Biochemist: How does a nanobody grip a site that mixes charged side chains with small greasy ones, spread over a helix and a strand?

Structural biologist: That is the problem posed by this DUF1499 domain-containing protein from Pseudomonadota, or possibly one domain of it. All the structures and binding effects here are computed from modelled interfaces, not measured.

Biochemist: The target sequence is MQSFWIVHFDQVFEQVVALVKKRGWEVLAVSAANGRIEATDTTAIMGFKDDVVIRIRAEGKKSRVDMRSASRVGKGDWGVNAARIRLFLSELKQ

The starting nanobody, numbered sequentially rather than by an antibody scheme, is DVQLVESGGGLVQPGGSLRLSCAASGDISNNLLMGWYRQAPGKQRELVATITKSGYANYADSVKGRFTISRDNAKNTVYLQMNSLRPEDTAVYYCNALILTPGGSVKDYWGQGTLVTVSS

The predicted pose of the binder on its target:
Amino acid sequence: MQSFWIVHFDQVFEQVVALVKKRGWEVLAVSAANGRIEATDTTAIMGFKDDVVIRIRAEGKKSRVDMRSASRVGKGDWGVNAARIRLFLSELKQ
Amino acid sequence: DVQLVESGGGLVQPGGSLRLSCAASGDISNNLLMGWYRQAPGKQRELVATITKSGYANYADSVKGRFTISRDNAKNTVYLQMNSLRPEDTAVYYCNALILTPGGSVKDYWGQGTLVTVSS
Repeated sequence: MQSFWIVHFDQVFEQVVALVKKRGWEVLAVSAANGRIEATDTTAIMGFKDDVVIRIRAEGKKSRVDMRSASRVGKGDWGVNAARIRLFLSELKQ
Repeated sequence: DVQLVESGGGLVQPGGSLRLSCAASGDISNNLLMGWYRQAPGKQRELVATITKSGYANYADSVKGRFTISRDNAKNTVYLQMNSLRPEDTAVYYCNALILTPGGSVKDYWGQGTLVTVSS
């Protein structure tokens, strides 16, 4: 029982890390024990750095992925942070 | 400390094949991901393929169906099988390893690169 859903968590964790790198984001920190990944995306247009925090938690037979994204500098992210979250989660579900 | 050594680059005709190898040495017990990137003259370095410890692979759209990444965890070596090569695949190919440090931070390690030239 425990090994079964632990394997599901580990698989989701690996896929999240791989997708972060595929998107060209810089991985800053990882805590496998806490299911936490911290990364930064640099926007092509303005060169702003946006921080991304991804949290993976086991919930029964499934893993829940929560994601936050925020700009470090400037105002008016112009929906980039919300779009980043939607696009990432959409590809992850595939 | 971690070192990555690429090999297998060379000159090949369009439609040909090459197999790149990347041997990793040093403390790589906490490897999160290994991969291949490439940089053509005058262009930015771009991701080609990544592979997780369990063998889950991801590819850039431009190489899907032609390139295959694999790894041998016992030898700490990653391979890139490149088939149906095209002139636009000409680049320096770099091995990358993403390593988790004991403090929870992450470091990217890069090899010196191996040149692949696809030309008539």

Where does it sit?

Structural biologist: Its CDR2 meets the target helix at Glu14 and Gln15. CDR3 follows the target strand from Val27 to Val30 and forms a salt bridge to helix residue Lys21. CDR1 touches both elements.

Biochemist: Substitutions are always in the binder. In round one, how does Leu32Val + Thr52Tyr + Leu100Phe compare with the start?

Structural biologist: It probably underperforms badly. Both leucines pack on target Val30, and Thr52 hydrogen-bonds to target Glu14. The variant has no reliable pose, so its contacts are unknown, and the start remains the running best.

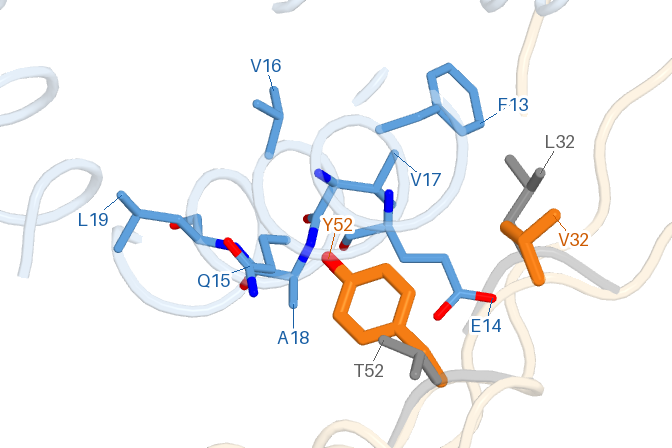
Thr52Tyr and Leu32Val overlaid on the earlier pose near target Glu14 and Ala18, with old side chains gray, new ones orange and target residues blue. Dashes in these pictures mark polar contacts in a single prediction; the description keeps to bonds found in a majority of the models.

Biochemist: Would Leu32Thr + Tyr56Ile + Leu100Arg strengthen binding?

Structural biologist: No, it is predicted to weaken sharply, with no dependable pose. Polar groups replace both leucines at target Val30, and CDR2 loses the ring lying on target Gln15. Any of these could cost packing.

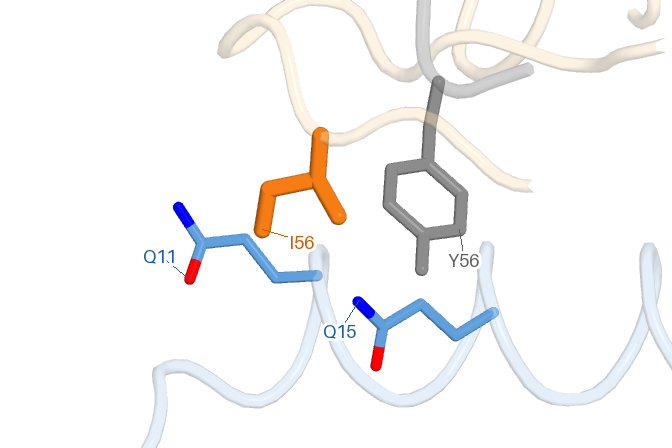
Tyr56Ile beside target Gln11 and Gln15.

Biochemist: Any binding penalty from Thr50Met + Tyr56Ser + Leu98Ile?

Structural biologist: Yes, a large predicted one. Thr50 only grazes target Ala18, but Leu98 in CDR3 packs on target Lys21 and Val27, and the Tyr56 ring goes too. The placement is too uncertain to separate their effects.

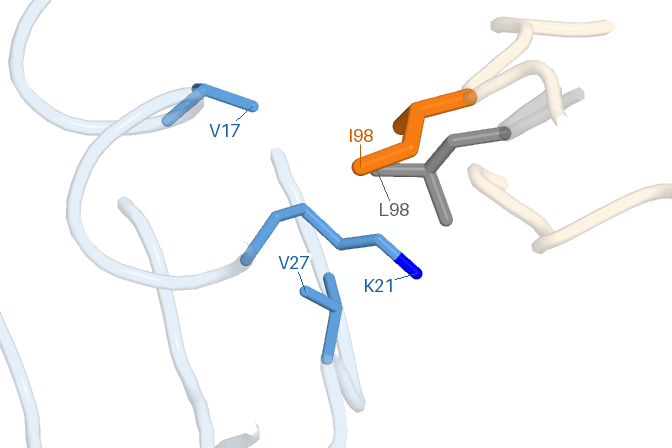
Leu98Ile with target Val17, Lys21 and Val27.

Biochemist: How does Thr52Leu + Tyr56Leu + Ser105Ile compare with the running best?

Structural biologist: It probably falls far short, and finds no clear pose. Ser105 hardly meets the target strand. The two CDR2 changes remove hydroxyls beside target Glu14 and Gln15, a polar patch that may suit leucine poorly.

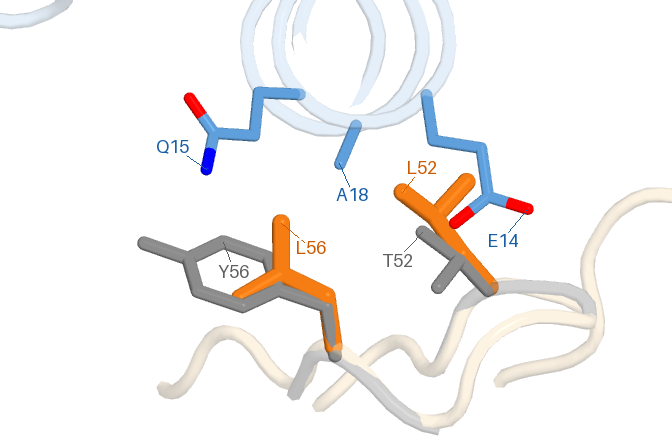
Thr52Leu and Tyr56Leu overlaid on the earlier pose at target Glu14, Gln15 and Ala18.

Biochemist: If the binder carried only Tyr56Ala, would it bind more strongly?

Structural biologist: No, predicted binding weakens, and the pose becomes uncertain. This isolates position 56: a methyl group presumably cannot replace the broad ring against target Gln15.

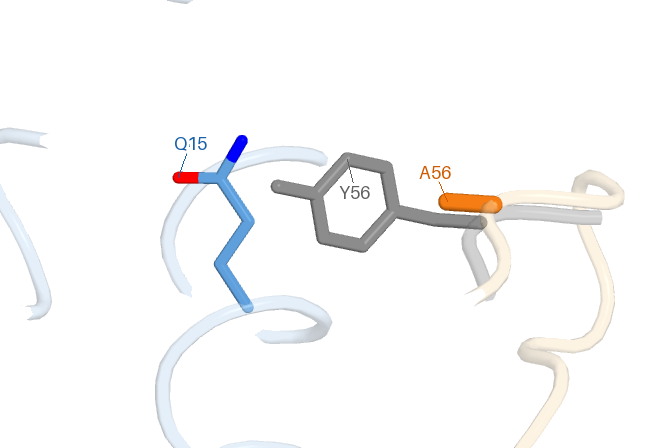
Tyr56Ala next to target Gln15.

Biochemist: Is there a penalty for Ser54Gly + Tyr56Asp + Asn96Asp?

Structural biologist: Yes, a heavy one is predicted, with no settled pose. Ser54 loses a hydroxyl that bonds to target Glu14, and Asp56 brings negative charge near that acid, which may repel it. Asn96 only brushes target Lys21.

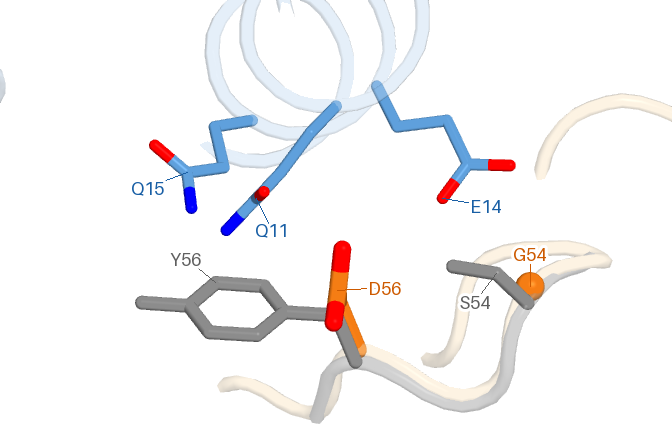
Tyr56Asp and Ser54Gly overlaid on the earlier pose by target Gln11, Glu14 and Gln15.

Biochemist: How does Tyr56Gly measure up?

Structural biologist: It probably underperforms the running best, again without a trustworthy pose. Glycine leaves no side chain to cover target Gln15, which, with the alanine result, suggests that the ring helps seat CDR2.

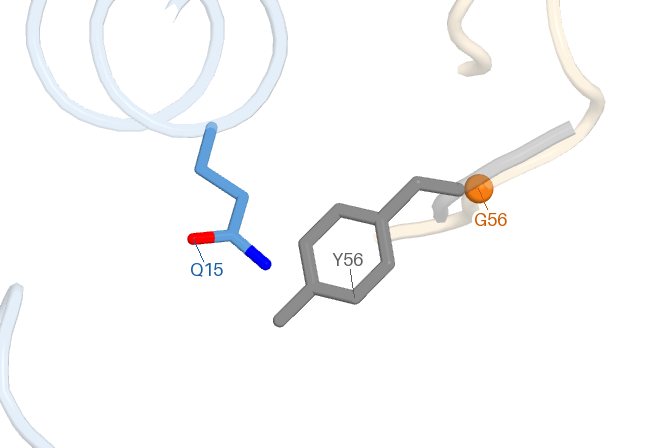
Tyr56Gly next to target Gln15.

Biochemist: Would binding get stronger with Tyr59Ile + Leu98Lys?

Structural biologist: No, it is expected to get much weaker. Tyr59 in CDR2 scarcely reaches target Lys22, while Lys98 would put a positive charge against target Lys21 and Val27. Repulsion is plausible, but no firm pose supports it.

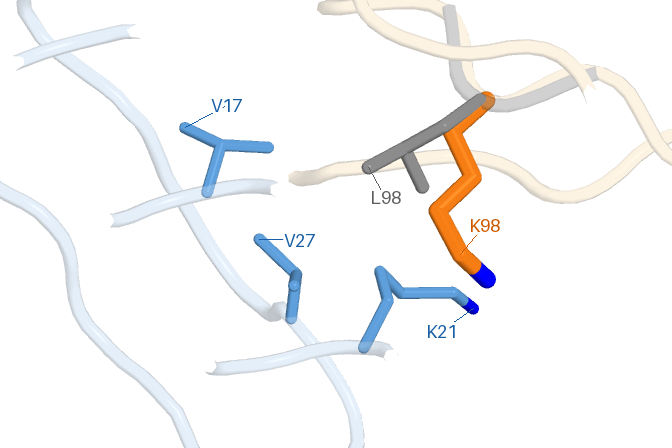
Leu98Lys overlaid on the earlier pose among target Val17, Lys21 and Val27.

Biochemist: Does Thr52Phe + Leu98Phe carry a penalty?

Structural biologist: None is predicted, and no bonus either. Phe52 gives up threonine's hydrogen bond but packs on target Glu14, Val17 and Ala18, while Phe98 keeps leucine's partners. Binder Tyr56 gains contact with Glu14, but binder Leu33 leaves target Ala18 and Lys21, and binder Ser54 loses its backbone bond to Glu14. Gains and losses seem to cancel, and we keep the start.

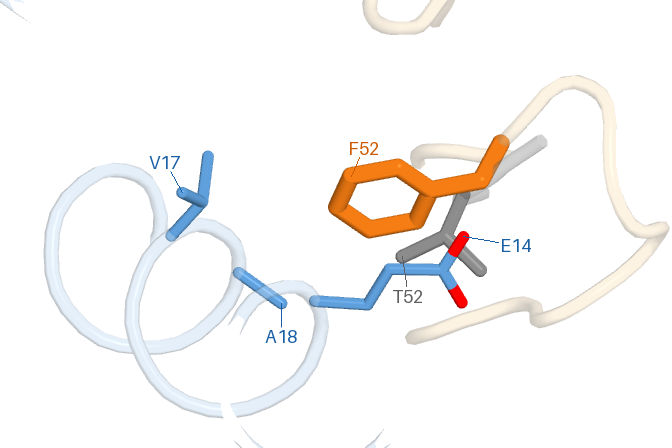
Thr52Phe against target Glu14, Val17 and Ala18.

Biochemist: Evaluate Leu32Phe + Lys53Pro + Tyr56Phe.

Structural biologist: It probably does far worse, with no convincing pose. Phe32 adds bulk at target Val30, proline constrains CDR2 where Lys53 skims target Glu14, and position 56 loses its hydroxyl. We cannot tell whether phenylalanine alone would serve there.

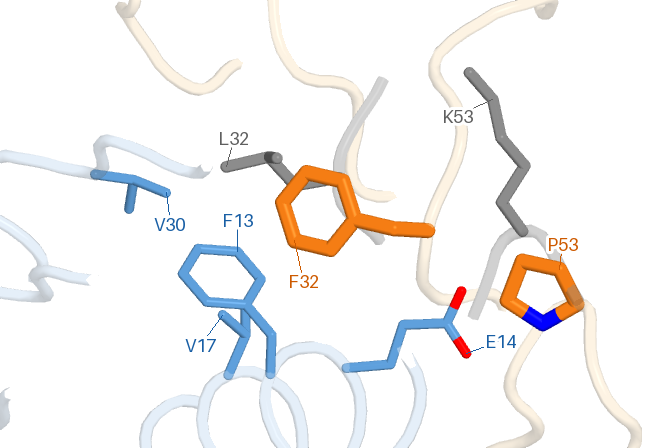
Leu32Phe and Lys53Pro with target Phe13, Glu14, Val17 and Val30.

Biochemist: Would Gly104Tyr tighten binding?

Structural biologist: No, predicted binding stays about the same. This CDR3 position keeps its backbone hydrogen bond to target Val30, and the ring adds packing on Val30 and Ser31. There is apparently room for a side chain, but the contacts don't explain why it gains nothing. The start stays.

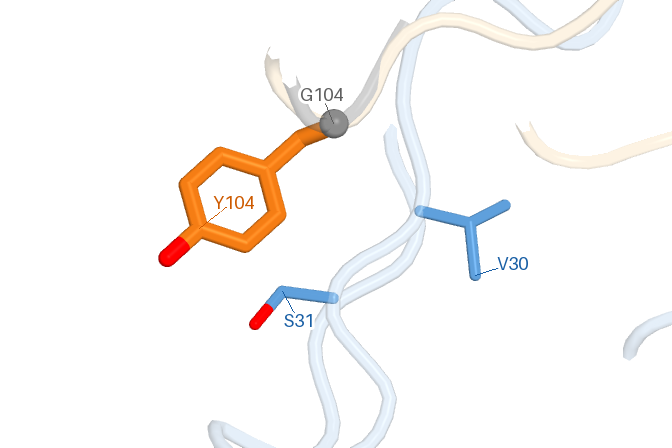
Gly104Tyr beside target Val30 and Ser31.

Biochemist: Any cost to Leu33Glu + Lys53Ser + Ser105Ile?

Structural biologist: Yes, a steep predicted cost, and the pose is unresolved. Positions 53 and 105 are peripheral, whereas Leu33 in CDR1 packs on target Ala18 and Lys21. Burying a carboxylate there may cost more than pairing with the lysine could repay.

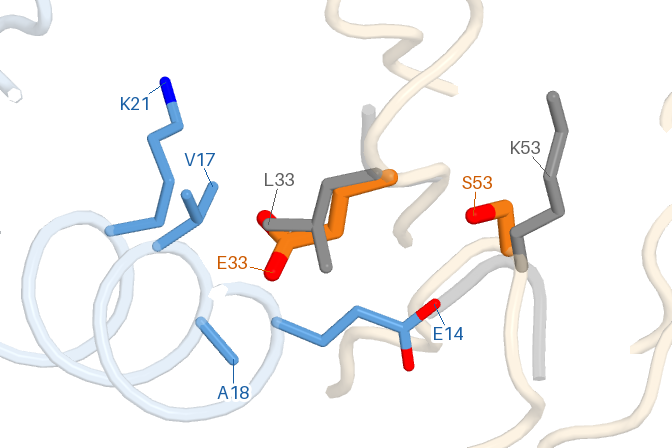
Leu33Glu and Lys53Ser overlaid on the earlier pose near target Glu14, Val17, Ala18 and Lys21.

Biochemist: How does Ser54Arg + Pro102Gly + Gly104Thr compare?

Structural biologist: It probably outperforms the start, and becomes the running best. Arg54 keeps the backbone bond to target Glu14 and trades serine's side-chain bond for packing. Thr104 keeps its backbone bond to target Val30 and now packs on it too. Position 102 makes no lasting contact either way. Binder Tyr56 slips off target Gln15, and binder Leu100 off Val30. The new packing may outweigh those losses, but no single substitution can claim the gain.

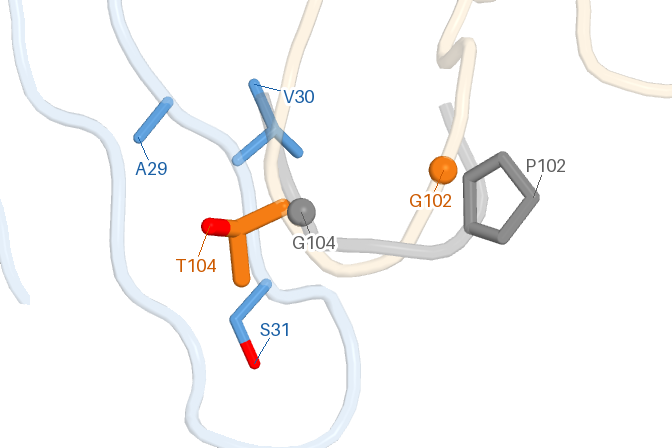
Gly104Thr and Pro102Gly near target Ala29, Val30 and Ser31.

Biochemist: If that design carried Asn58Ser, would binding strengthen?

Structural biologist: Yes, it is predicted to, so Ser58 carries forward. This CDR2 residue hardly touches the target, grazing Ala18 before and Lys22 after. But binder Tyr56 shifts from target Gln11 onto Gln15 and Ala18, so the smaller neighbour may let the ring settle against the helix.

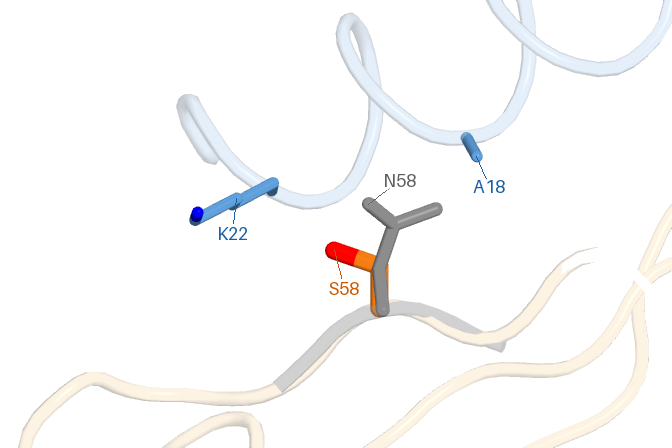
Asn58Ser near target Ala18 and Lys22.

Biochemist: Any penalty from Ser58Arg?

Structural biologist: Yes, a large predicted penalty, with no reliable pose. A long cation replaces a small residue at the edge of target Lys22, so crowding or repulsion is a reasonable inference. Serine stays.

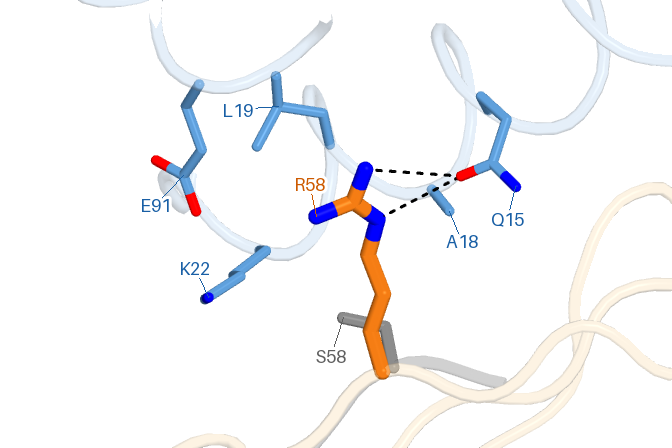
Ser58Arg among target Gln15, Ala18, Leu19, Lys22 and Glu91.

Biochemist: How does Leu32Thr + Lys53Asn + Thr104Met fare against the running best?

Structural biologist: It probably trails by a wide margin. Leu32 and Thr104 both pack on target Val30, the latter also on Ser31, and the Lys53 backbone now bonds to target Glu14. Backbone bonds could survive these swaps, so disturbed packing is a suspect, though the pose is too doubtful to say.

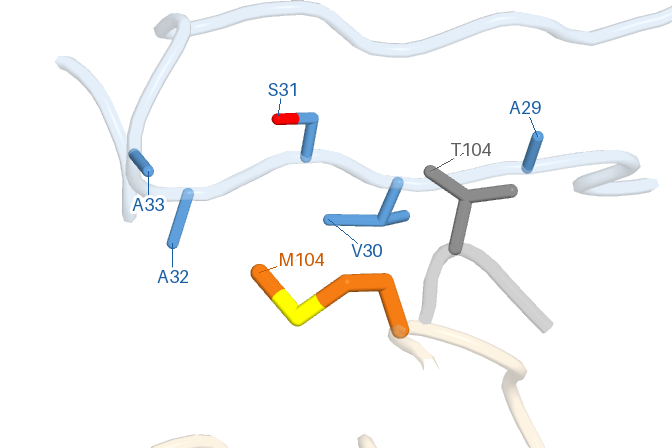
Thr104Met overlaid on the earlier pose along target Ala29 to Ala33.

Biochemist: Would Thr52Ile + Lys53Arg + Leu100Ile improve binding?

Structural biologist: No, a sharp weakening is predicted, without a clear pose. Arg53 keeps the charge, and Leu100 by now only brushes target Val30. Ile52 cannot hydrogen-bond to target Glu14 as threonine does, but Phe52 also lacks that bond in a variant that holds level, so the explanation is incomplete.

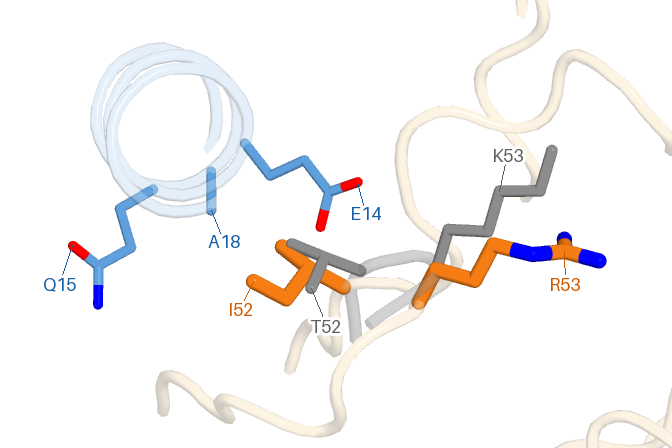
Thr52Ile and Lys53Arg by target Glu14, Gln15 and Ala18.

Biochemist: Is there a binding cost to Val106Pro + Asp108Ser?

Structural biologist: Yes, a penalty is predicted. In CDR3, Val106 packs on target Val27 and Val30, whereas proline covers Val27, Leu28 and Ala29. Ser108 loses aspartate's salt bridge to target Lys21 and finds no stable partner. Either change could be responsible.

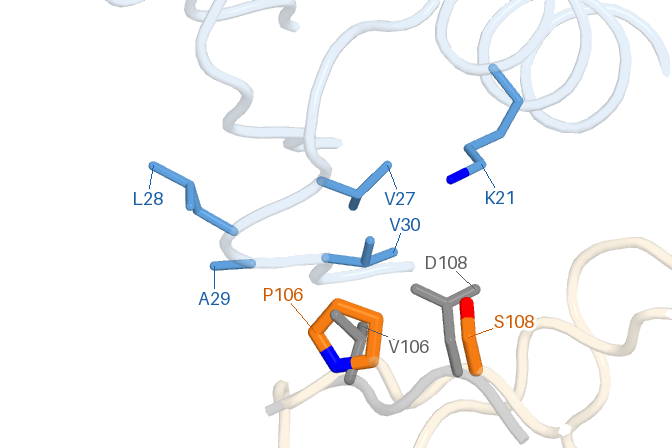
Val106Pro and Asp108Ser with target Lys21 and Val27 to Val30.

Biochemist: Evaluate Arg54Thr + Leu98Phe against the running best.

Structural biologist: It probably outperforms it, and both substitutions are kept. Arg54 packs on target Asp10 and Glu14, with a backbone bond to the latter; Thr54 packs on Glu14 and bonds through its side chain. Leu98 here reaches only target Lys21, while Phe98 spans Val17, Lys21 and Val27, and binder Thr104 gains target Ala29. The ring seems to fill the space between helix and strand, though neither substitution is tested alone.

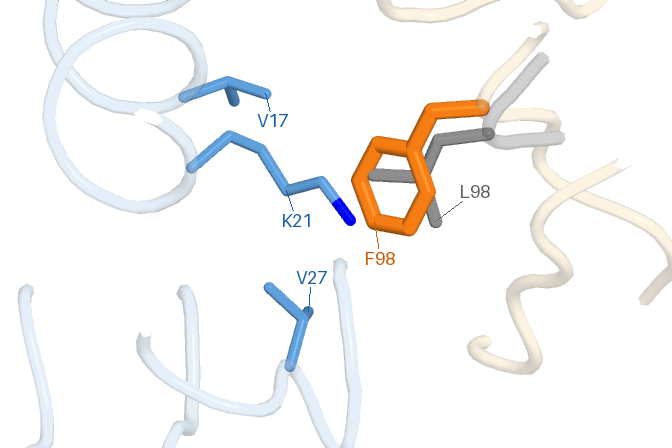
Leu98Phe against target Val17, Lys21 and Val27.

Biochemist: Which design is best overall?

Structural biologist: That last one, carrying Ser54Thr + Asn58Ser + Leu98Phe + Pro102Gly + Gly104Thr. It is predicted to bind far better than the start, with moderate confidence in the interface.

Its sequence is DVQLVESGGGLVQPGGSLRLSCAASGDISNNLLMGWYRQAPGKQRELVATITKTGYASYADSVKGRFTISRDNAKNTVYLQMNSLRPEDTAVYYCNAFILTGGTSVKDYWGQGTLVTVSS

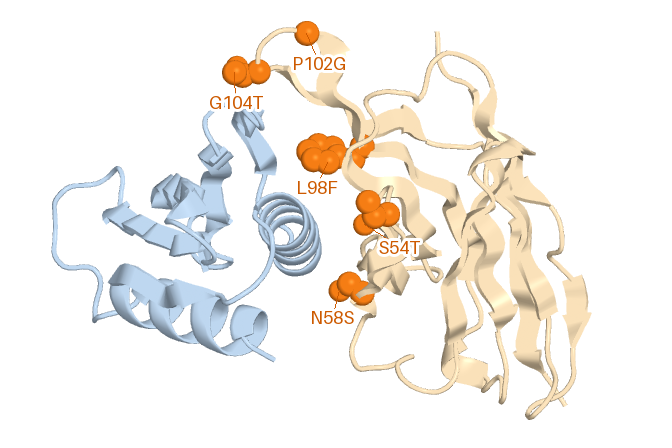
The final complex, with the target pale blue, the binder pale orange and side chains that differ from the start as orange spheres.

Biochemist: So what does this target want from a binder?

Structural biologist: On the helix, the predictions favor small hydroxyl residues at binder positions 52 and 54 for target Glu14, tyrosine at 56 over target Gln15 and Ala18, and a small neighbour at 58. They favor hydrophobic cover from binder Leu33 on the helix and Phe98 between helix and strand. Binder Leu32, Thr104 and Val106 gather around target Val30, with a backbone bond from 104. Binder acids answer the target lysines, Asp108 pairing with Lys21 and framework Asp61 with Lys22.

The clearest things to avoid are stripping the ring from 56 and putting arginine at 58. Charges at 33 or 98, replacing Leu32 and losing the Asp108 salt bridge also look unfavorable, but that evidence comes only from combined substitutions.